Engineer: The target is a DUF2267 domain-containing protein from Cystobacterineae: MANETEGQQQQADGRASEELRAKRHESRTSRTYAFFLRDLQARAGVDRELAERAAESVLCTLEQRLMGGEVKHLEAQLPQKVRDMLQRCPRHEGLPPRKFKMLEFVQMVADDLDTTPNEAERLCRAVFVTVREHISEGEADDVMGQLPADLRALWIPDV

The starting design is a 65-residue minibinder: QRRRLRRRYRRLKKRYYKIKKKYSKFYRKYRKSKNKKKKKKYEKIFAKYFDQLMKLYYKIKRLLQ

Computed backbone of the complex, before any changes:
């Protein structure tokens, strides 16, 4: 009787504590995603829906260019909802890295978003600058180190 | 102390945009060139300016922390 009651109270207390930790984690995750999107919207001058589509298109296209472990390292530093968004990317379907430069990159994004290459390039720059502010300097350097020189142009921030 | 930080920031920012202008110049030359040898030359040039921009960017970022 006492062991059973004590065990049920410990299970209930642990479950309640676990549920509280889960709620705090979800709240923190939602805040980091909200900050990421707000930053992106401000830089790009677009609504939330387009900002989400742009983030997905640009980051999925970036991941097709990245070698093996770098995809995992980059995603580990992004908000969870961004990581969830990226799980459908071609790179996660076992396809090998592709080799393309800036022009093809921008055109792929333009096609995804059904927009012009000039607008797509603008959105690419906004996404990359936003990502740069939400990942470590070392991770940004690692990603840029895998890119051809002309594609790195999309990562140049303002000061 | 605050005055010294603002002067350093302004100097670094001025240098950053001076180099960014040079980067952009050779980046445009790279994009316009159809000659493979010239494209490779321009690419080497703006890649060096890119490295200088990143060093300045991180120096400015650390100053503002």
């Amino acid at each position: 009787m006492a062991n059973e009651t004590e065990g049920q109270q410990q299970q209930a207390d642990g479950r309640a504590s676990e549920e509280l930790r889960a709620k705090r984690h979800e709240s923190r995750t939602s805040r980091t995603y909200a900050f990421f999107l707000r930053d992106l919207q401000a830089r790009a001058g677009v609504d939330r829906e387009l900002a989400e589509r742009a983030a997905e298109s640009v980051l999925c296209t970036l991941e097709q260019r990245l070698m093996g472990g770098e995809v995992k390292h980059l995603e580990a530093q992004l908000p969870q909802k961004v990581r969830d968004m990226l799980q459908r990317c071609p790179r996660h379907e076992g396809l090998p890295p592709r080799k393309f430069k800036m022009l093809e990159f921008v055109q792929m994004v333009a096609d995804d978003l059904d927009t012009t290459p000039n607008e797509a390039e603008r959105l690419c720059r906004a996404v990359f600058v936003t990502v740069r502010e939400h990942i470590s300097e070392g991770e940004a350097d690692d990603v840029m180190g895998q890119l051809p020189a002309d594609l790195r142009a999309l990562w140049i921030p303002d000061v | 102390q605050r005055r010294r930080l603002r002067r350093r920031y302004r100097r670094l920012k001025k240098r950053y945009y001076k180099i960014k202008k040079k980067y952009s110049k050779f980046y445009r030359k790279y994009r316009k060139s159809k000659n493979k040898k010239k494209k490779k030359k321009y690419e080497k040039i703006f890649a060096k300016y890119f490295d200088q921009l990143m060093k300045l960017y991180y120096k400015i970022k650390r100053l503002l922390q």

How does it sit?

Analyst: All structures and binding changes here are computed, not measured. The target residues involved are all numbered above 100; lower numbers are the binder's.

Two binder helices lie against the target's C-terminal region. On helix 1, Y16, Y17 and K20 meet the tail, I156 to V159, while Y23, Y27 and Y30 lie along A153 and D150. On helix 2, F46, F50 and M54 cover a patch including A149, I156 and M144, and Y57 and Y58 reach the charged R132, E133, E137 and D141.

Engineer: What would you anticipate from Y57->K?

Analyst: A large predicted decline. The tyrosine rests against target R132, P157 and V159 and hydrogen-bonds to E133. With lysine, the binder cannot be placed reliably, suggesting that a charge suited to E133 cannot replace the ring.

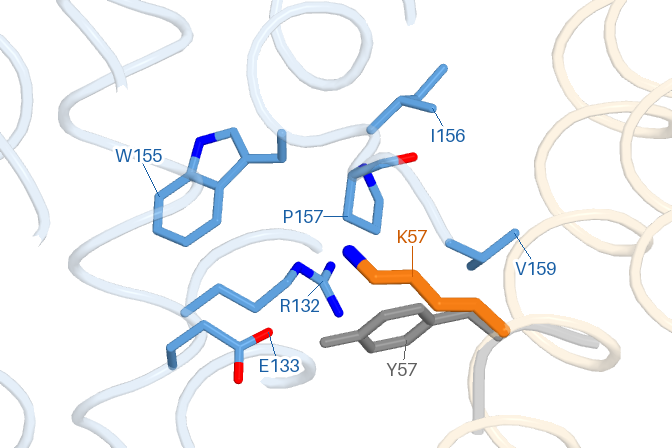
Y57->K overlaid on the earlier pose near target R132, E133 and P157, with the old side chain gray, the new orange and target residues blue. Only one of the repeated predictions is pictured each time, with dashes for its possible hydrogen bonds; the text follows the consensus of the predictions, so the two can differ.

Engineer: Do Y30->K and K61->H make this a weaker binder?

Analyst: Yes, much weaker in the prediction. Y30 lies against target D150, while K61 on helix 2 only grazes R132, E133 and E137. The new design has no dependable pose, and neither substitution can be blamed separately.

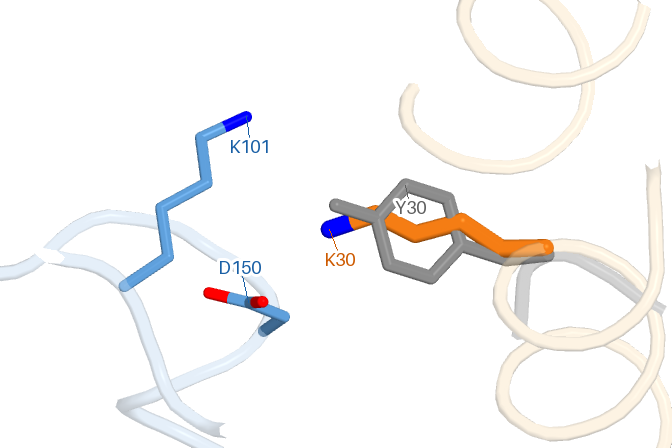
Y30->K overlaid on the earlier pose near target K101 and D150.

Engineer: Do A47->M and Y58->R reduce binding?

Analyst: Yes, predicted binding falls sharply. A47 on helix 2 hardly reaches target A149, whereas Y58 hydrogen-bonds to R132 and D141. The new side chains cannot be placed with confidence, so the cause is unresolved.

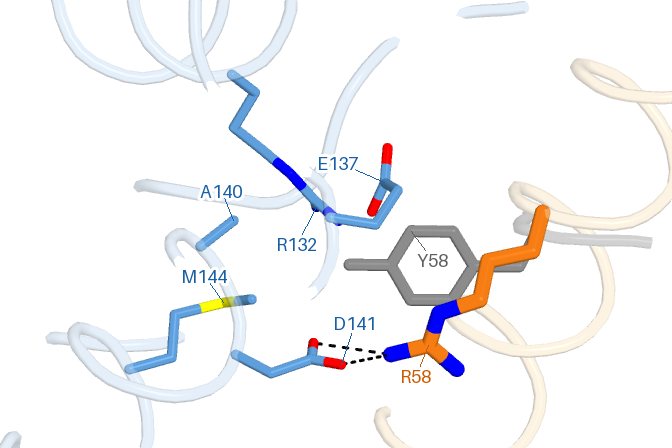
Y58->R near target R132, E137 and D141.

Engineer: Does Y57->N bind more tightly or more loosely than the start?

Analyst: Far more loosely, as modelled, with no trustworthy pose. Asparagine can hydrogen-bond, but is probably too short to bridge target E133 and the tail as tyrosine does.

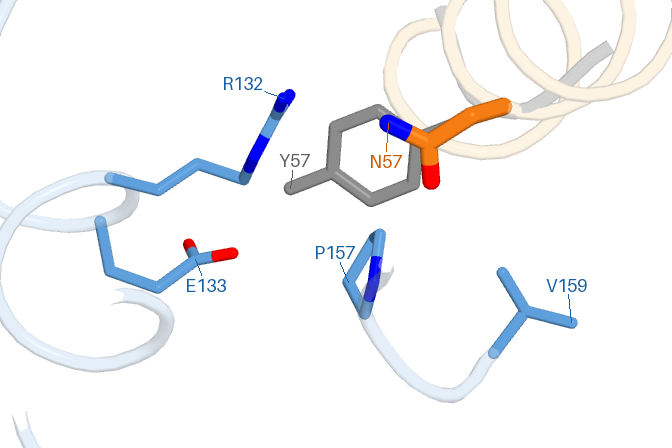
Y57->N overlaid on the earlier pose near target R132, E133, P157 and V159.

Engineer: What would you expect from Y58->K?

Analyst: A predicted improvement. Tyrosine's hydrogen bonds and packing give way to a salt bridge with target D141. Lysine's flexible chain and compact charged tip plausibly suit this acidic spot beside E137. This becomes the working design, the basis for comparison.

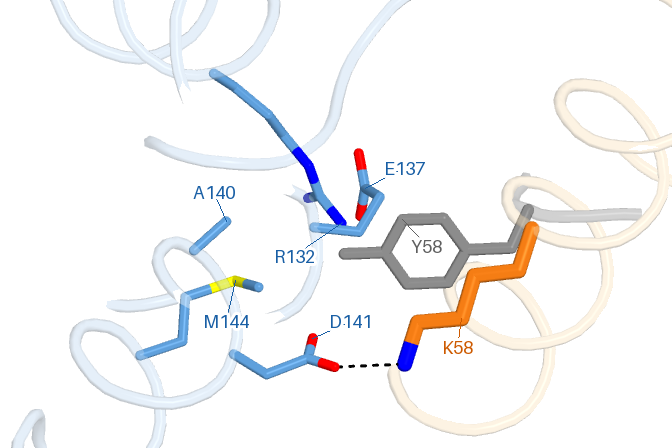
Y58->K near target R132, E137 and D141.

Engineer: Do Y23->H and R31->L weaken it?

Analyst: No, predicted binding is much stronger. On helix 1, histidine keeps tyrosine's contacts with target A153 and I156, and leucine settles against M102, which arginine only brushes. Elsewhere, Y30 gains a hydrogen bond to D150 and F50 reaches A153. Leucine against methionine is a plausible hydrophobic gain, but neither substitution is isolated. Both join the working design.

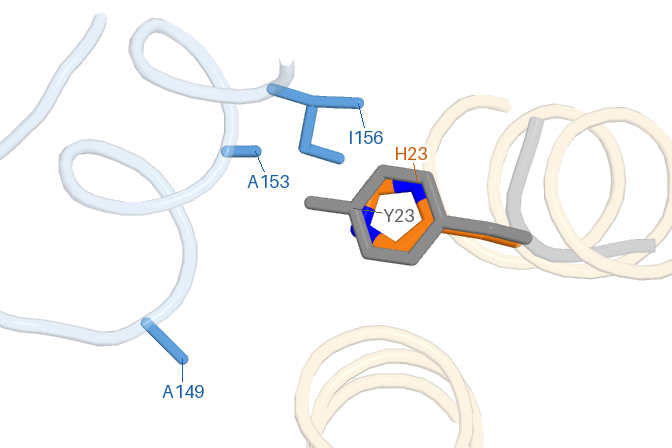
Y23->H near target A149, A153 and I156.

Engineer: Does F50->S reduce binding?

Analyst: Yes, the computed loss is large. Phenylalanine spans target M144, R152, A153 and I156. Small, polar serine probably leaves that largely nonpolar surface uncovered, and no reliable pose emerges.

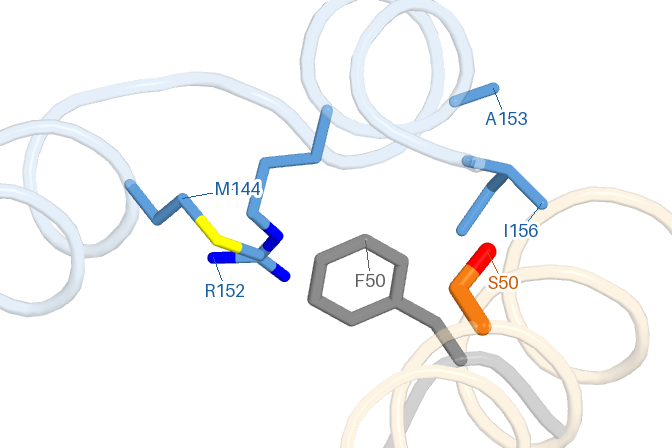
F50->S near target M144, R152, A153 and I156.

Engineer: Is binding tighter or looser with Y27->F?

Analyst: Neither; it is predicted to be about the same. Removing the hydroxyl costs a hydrogen bond to target D150's backbone, but the ring stays against D150 and A153 and adds M102. Binder Y30 and E43 gain polar contacts with K101, while F50 loses A153. These changes may offset each other. The working design keeps Y27.

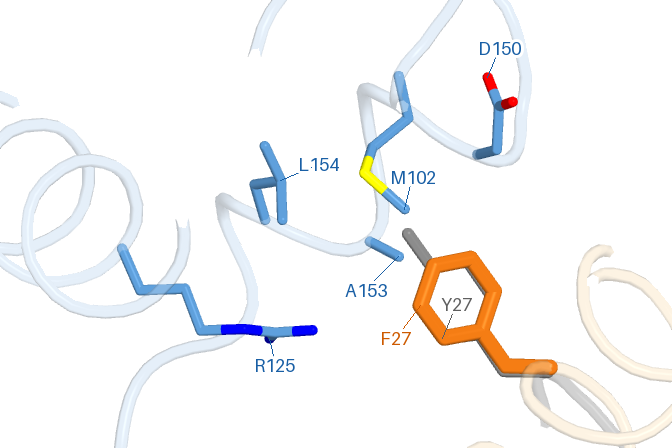
Y27->F near target M102, D150 and A153.

Engineer: What would you anticipate from Y16->F with M54->Q?

Analyst: A predicted decline. F16 still touches target V159 but cannot hydrogen-bond to P157's backbone. Q54 keeps M144 and hydrogen-bonds to R132, but gives up I156. Binder Y17 loses its hydrogen bond to D158 and H23 loses A153, although K61 gains a salt bridge with E137. Either substitution could be responsible.

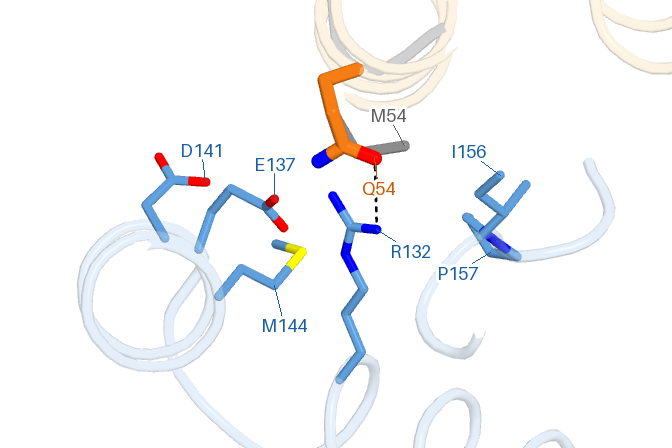
M54->Q near target R132, M144 and I156.

Engineer: Does A47->G make it a weaker binder?

Analyst: No, predicted binding is essentially unchanged. Alanine only skims target A149 and glycine makes no lasting contact, so little seems at stake. A47 stays.

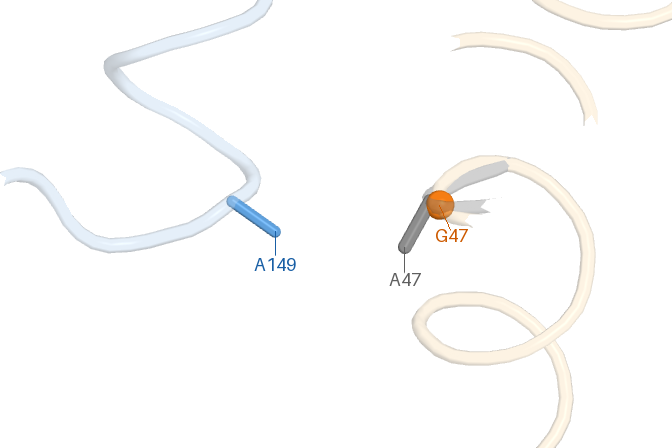
A47->G near target A149.

Engineer: Do Y16->F and F50->V reduce binding?

Analyst: Yes, greatly, in the prediction. F16 lies along the target's tail without the P157 hydrogen bond. V50 retains only R152, losing M144, A153 and I156. Despite new contacts with target K101, binder Y17 and H23 lose contacts, and K20 leaves I156 and sits near the like-charged R125. Reduced coverage at position 50 would fit the serine result, though F16 may contribute.

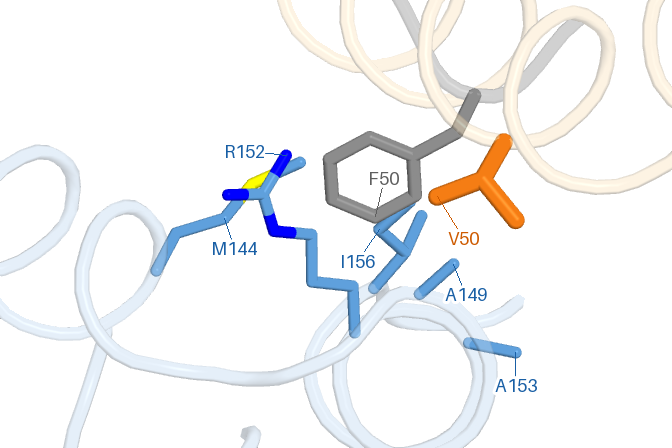
F50->V near target M144, R152, A153 and I156.

Engineer: Does Y16->L bind more tightly or more loosely than the working design?

Analyst: Much more loosely, as computed, with no convincing pose. Leucine offers neither the ring that rests on target V159 nor the hydroxyl that bonds to P157's backbone, so hydrophobicity alone appears insufficient.

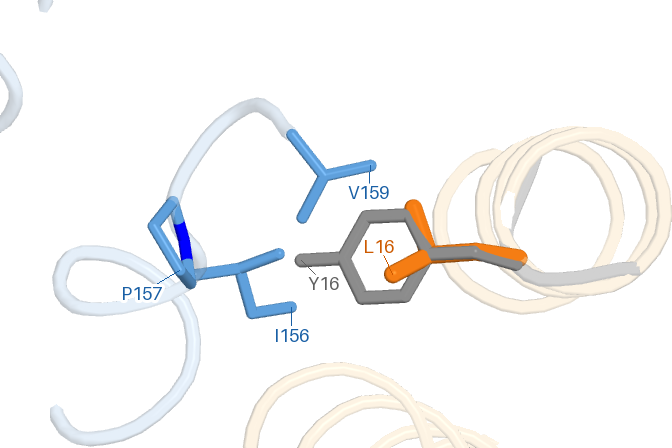
Y16->L overlaid on the earlier pose near target I156, P157 and V159.

Engineer: What would you expect from H23->Y with K58->R?

Analyst: A steep predicted decline. H23 touches target A153 and I156, and K58 touches E137 and pairs with D141; their replacements leave the binder's placement uncertain. Both designs containing R58 fare badly, hinting that positive charge is not enough there, but each carries another substitution.

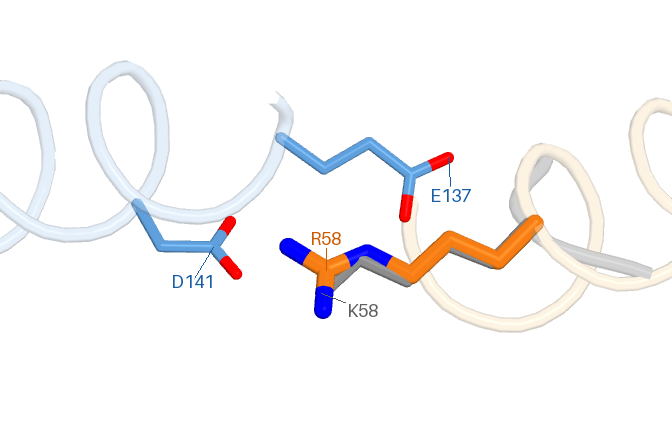
K58->R overlaid on the earlier pose near target E137 and D141.

Engineer: Do Y16->W and K61->Y weaken the binder?

Analyst: Yes, predicted binding is far weaker. Tryptophan contacts target I156, P157 and V159 but lacks the backbone hydrogen bond. Y61 trades lysine's salt bridge with E133 for glancing contact, and binder Y17, L31 and F50 also lose contacts. The missing polar links may matter, though the substitutions' shares are unknown.

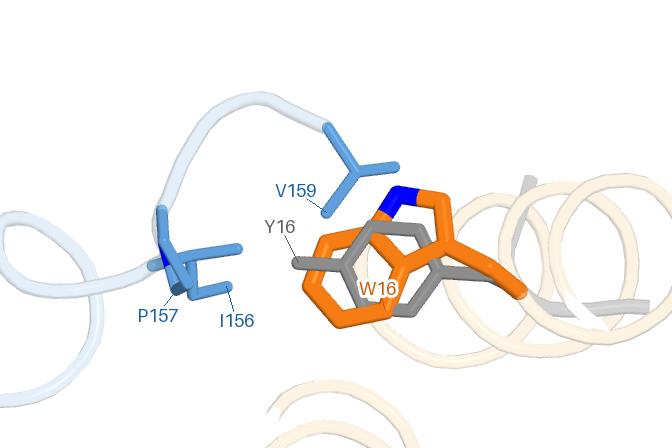
Y16->W near target I156, P157 and V159.

Engineer: Does M54->E reduce binding?

Analyst: No, modelled binding holds. Methionine's packing against target R132, M144 and I156 is exchanged for a salt bridge with R132. That gain may be cancelled by the lost packing, repulsion from nearby D141 and F50 slipping off A153. M54 stays.

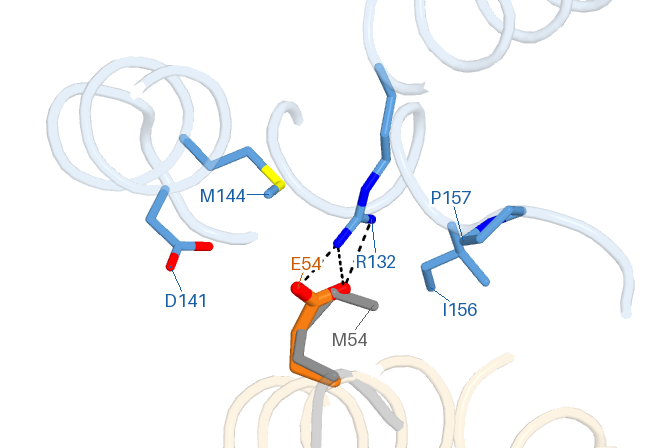
M54->E near target R132, D141 and M144.

Engineer: Is binding tighter or looser with F46->W?

Analyst: Far looser, by prediction. Phenylalanine meets target A149 and D150, while tryptophan keeps only A149. Binder Y17 and Y30 lose hydrogen bonds and H23 loses A153, suggesting that the bulkier ring disturbs how helix 1 sits.

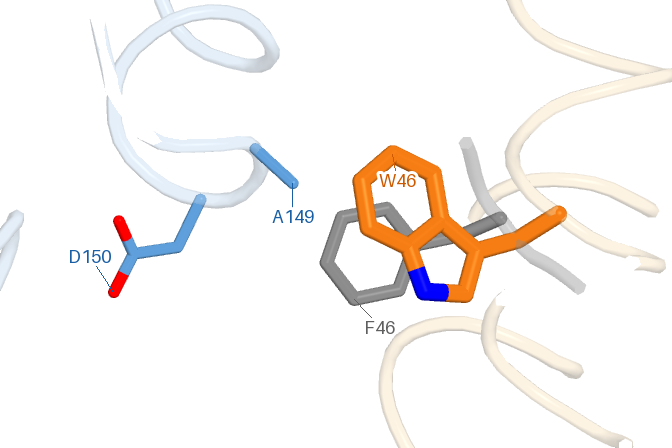
F46->W near target A149 and D150.

Engineer: What would you anticipate from L31->F with Y57->N?

Analyst: A decline in predicted binding. F31 touches target L103 as well as M102, but N57 loses the E133 hydrogen bond and scarcely reaches R132 or the tail. Binder Y17, H23 and Y30 lose contacts, while K61 gains a salt bridge with E137. N57 is the likelier cause, given its effect alone on the starting design.

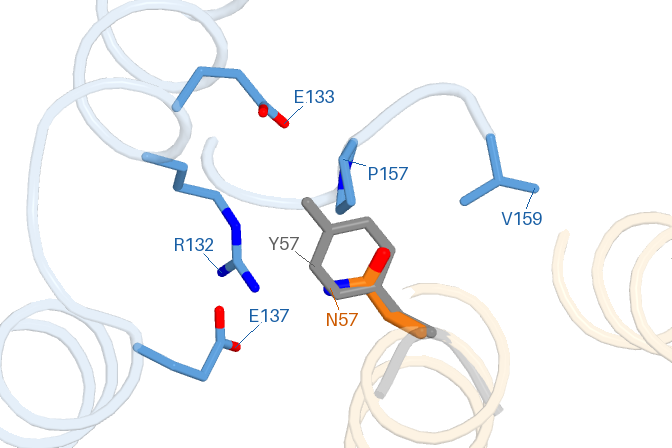
Y57->N near target R132, E133, P157 and V159.

Engineer: Do Y9->R and Y27->K make it a weaker binder?

Analyst: Yes, weaker as modelled. On helix 1, Y9 only grazes target V159, and arginine finds no steady partner. K27 keeps A153 but loses both packing and hydrogen bonding at D150, and binder Y17, Y30 and F50 shed contacts. Losing the ring at 27 is a plausible cause, but is not isolated.

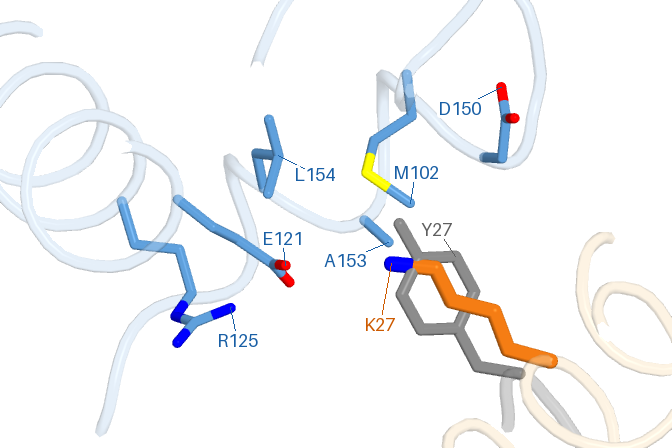
Y27->K near target M102, D150 and A153.

Engineer: Does K20->H reduce binding?

Analyst: No, binding is expected to hold. Histidine stays against target I156, while D158 loses both its salt bridge with K20 and its hydrogen bond with Y17. Those links seem dispensable here, though the contacts do not show why. K20 stays.

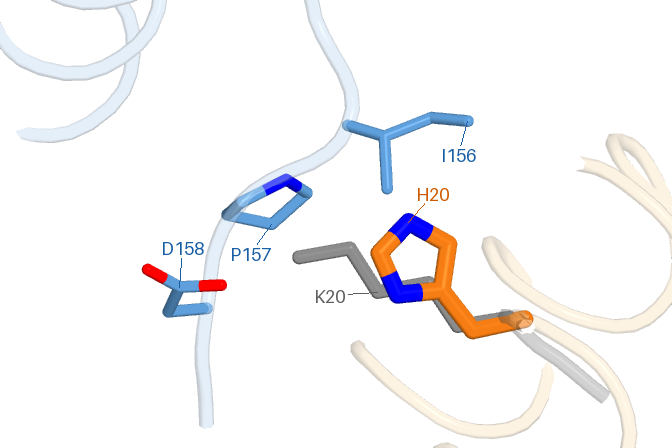
K20->H near target I156, P157 and D158.

Engineer: Which design is best overall?

Analyst: The one carrying Y23->H, R31->L and Y58->K, which has a confidently modelled interface and is predicted to bind far better than the start: QRRRLRRRYRRLKKRYYKIKKKHSKFYRKYLKSKNKKKKKKYEKIFAKYFDQLMKLYKKIKRLLQ

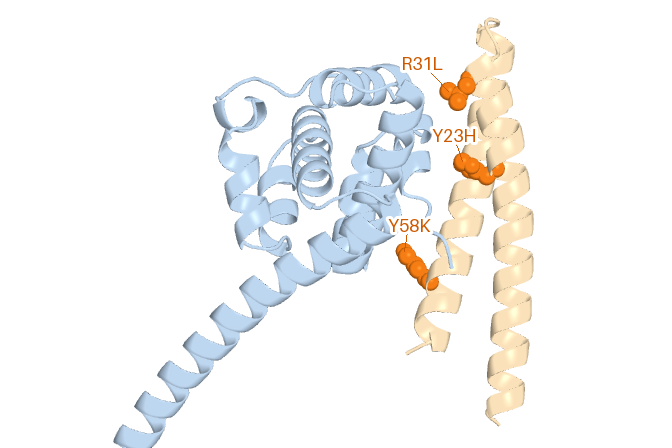
The final complex, with the target pale blue, the binder pale orange and the changed side chains H23, L31 and K58 as orange spheres.

Engineer: What does this target want from a binder?

Analyst: The predictions favor well-fitted aromatic rings: Y16 against the target's tail and bonded to P157's backbone, F50 across M144 and I156, Y57 bridging the tail to R132 and E133, and F46 over A149 and D150. Around these, they favor lysine at 58 facing D141, and H23 together with L31, against A153 and M102 respectively.

Tyrosine or phenylalanine serves at 27, and H20, G47 and E54 are each tolerated without gain. The predictions argue against removing the rings at 16, 50 or 57, or enlarging the one at 46. Arginine at 58, lysine at 27, other rings at 16, and replacing Y30 or K61 also look unfavorable, though that evidence comes only from paired substitutions.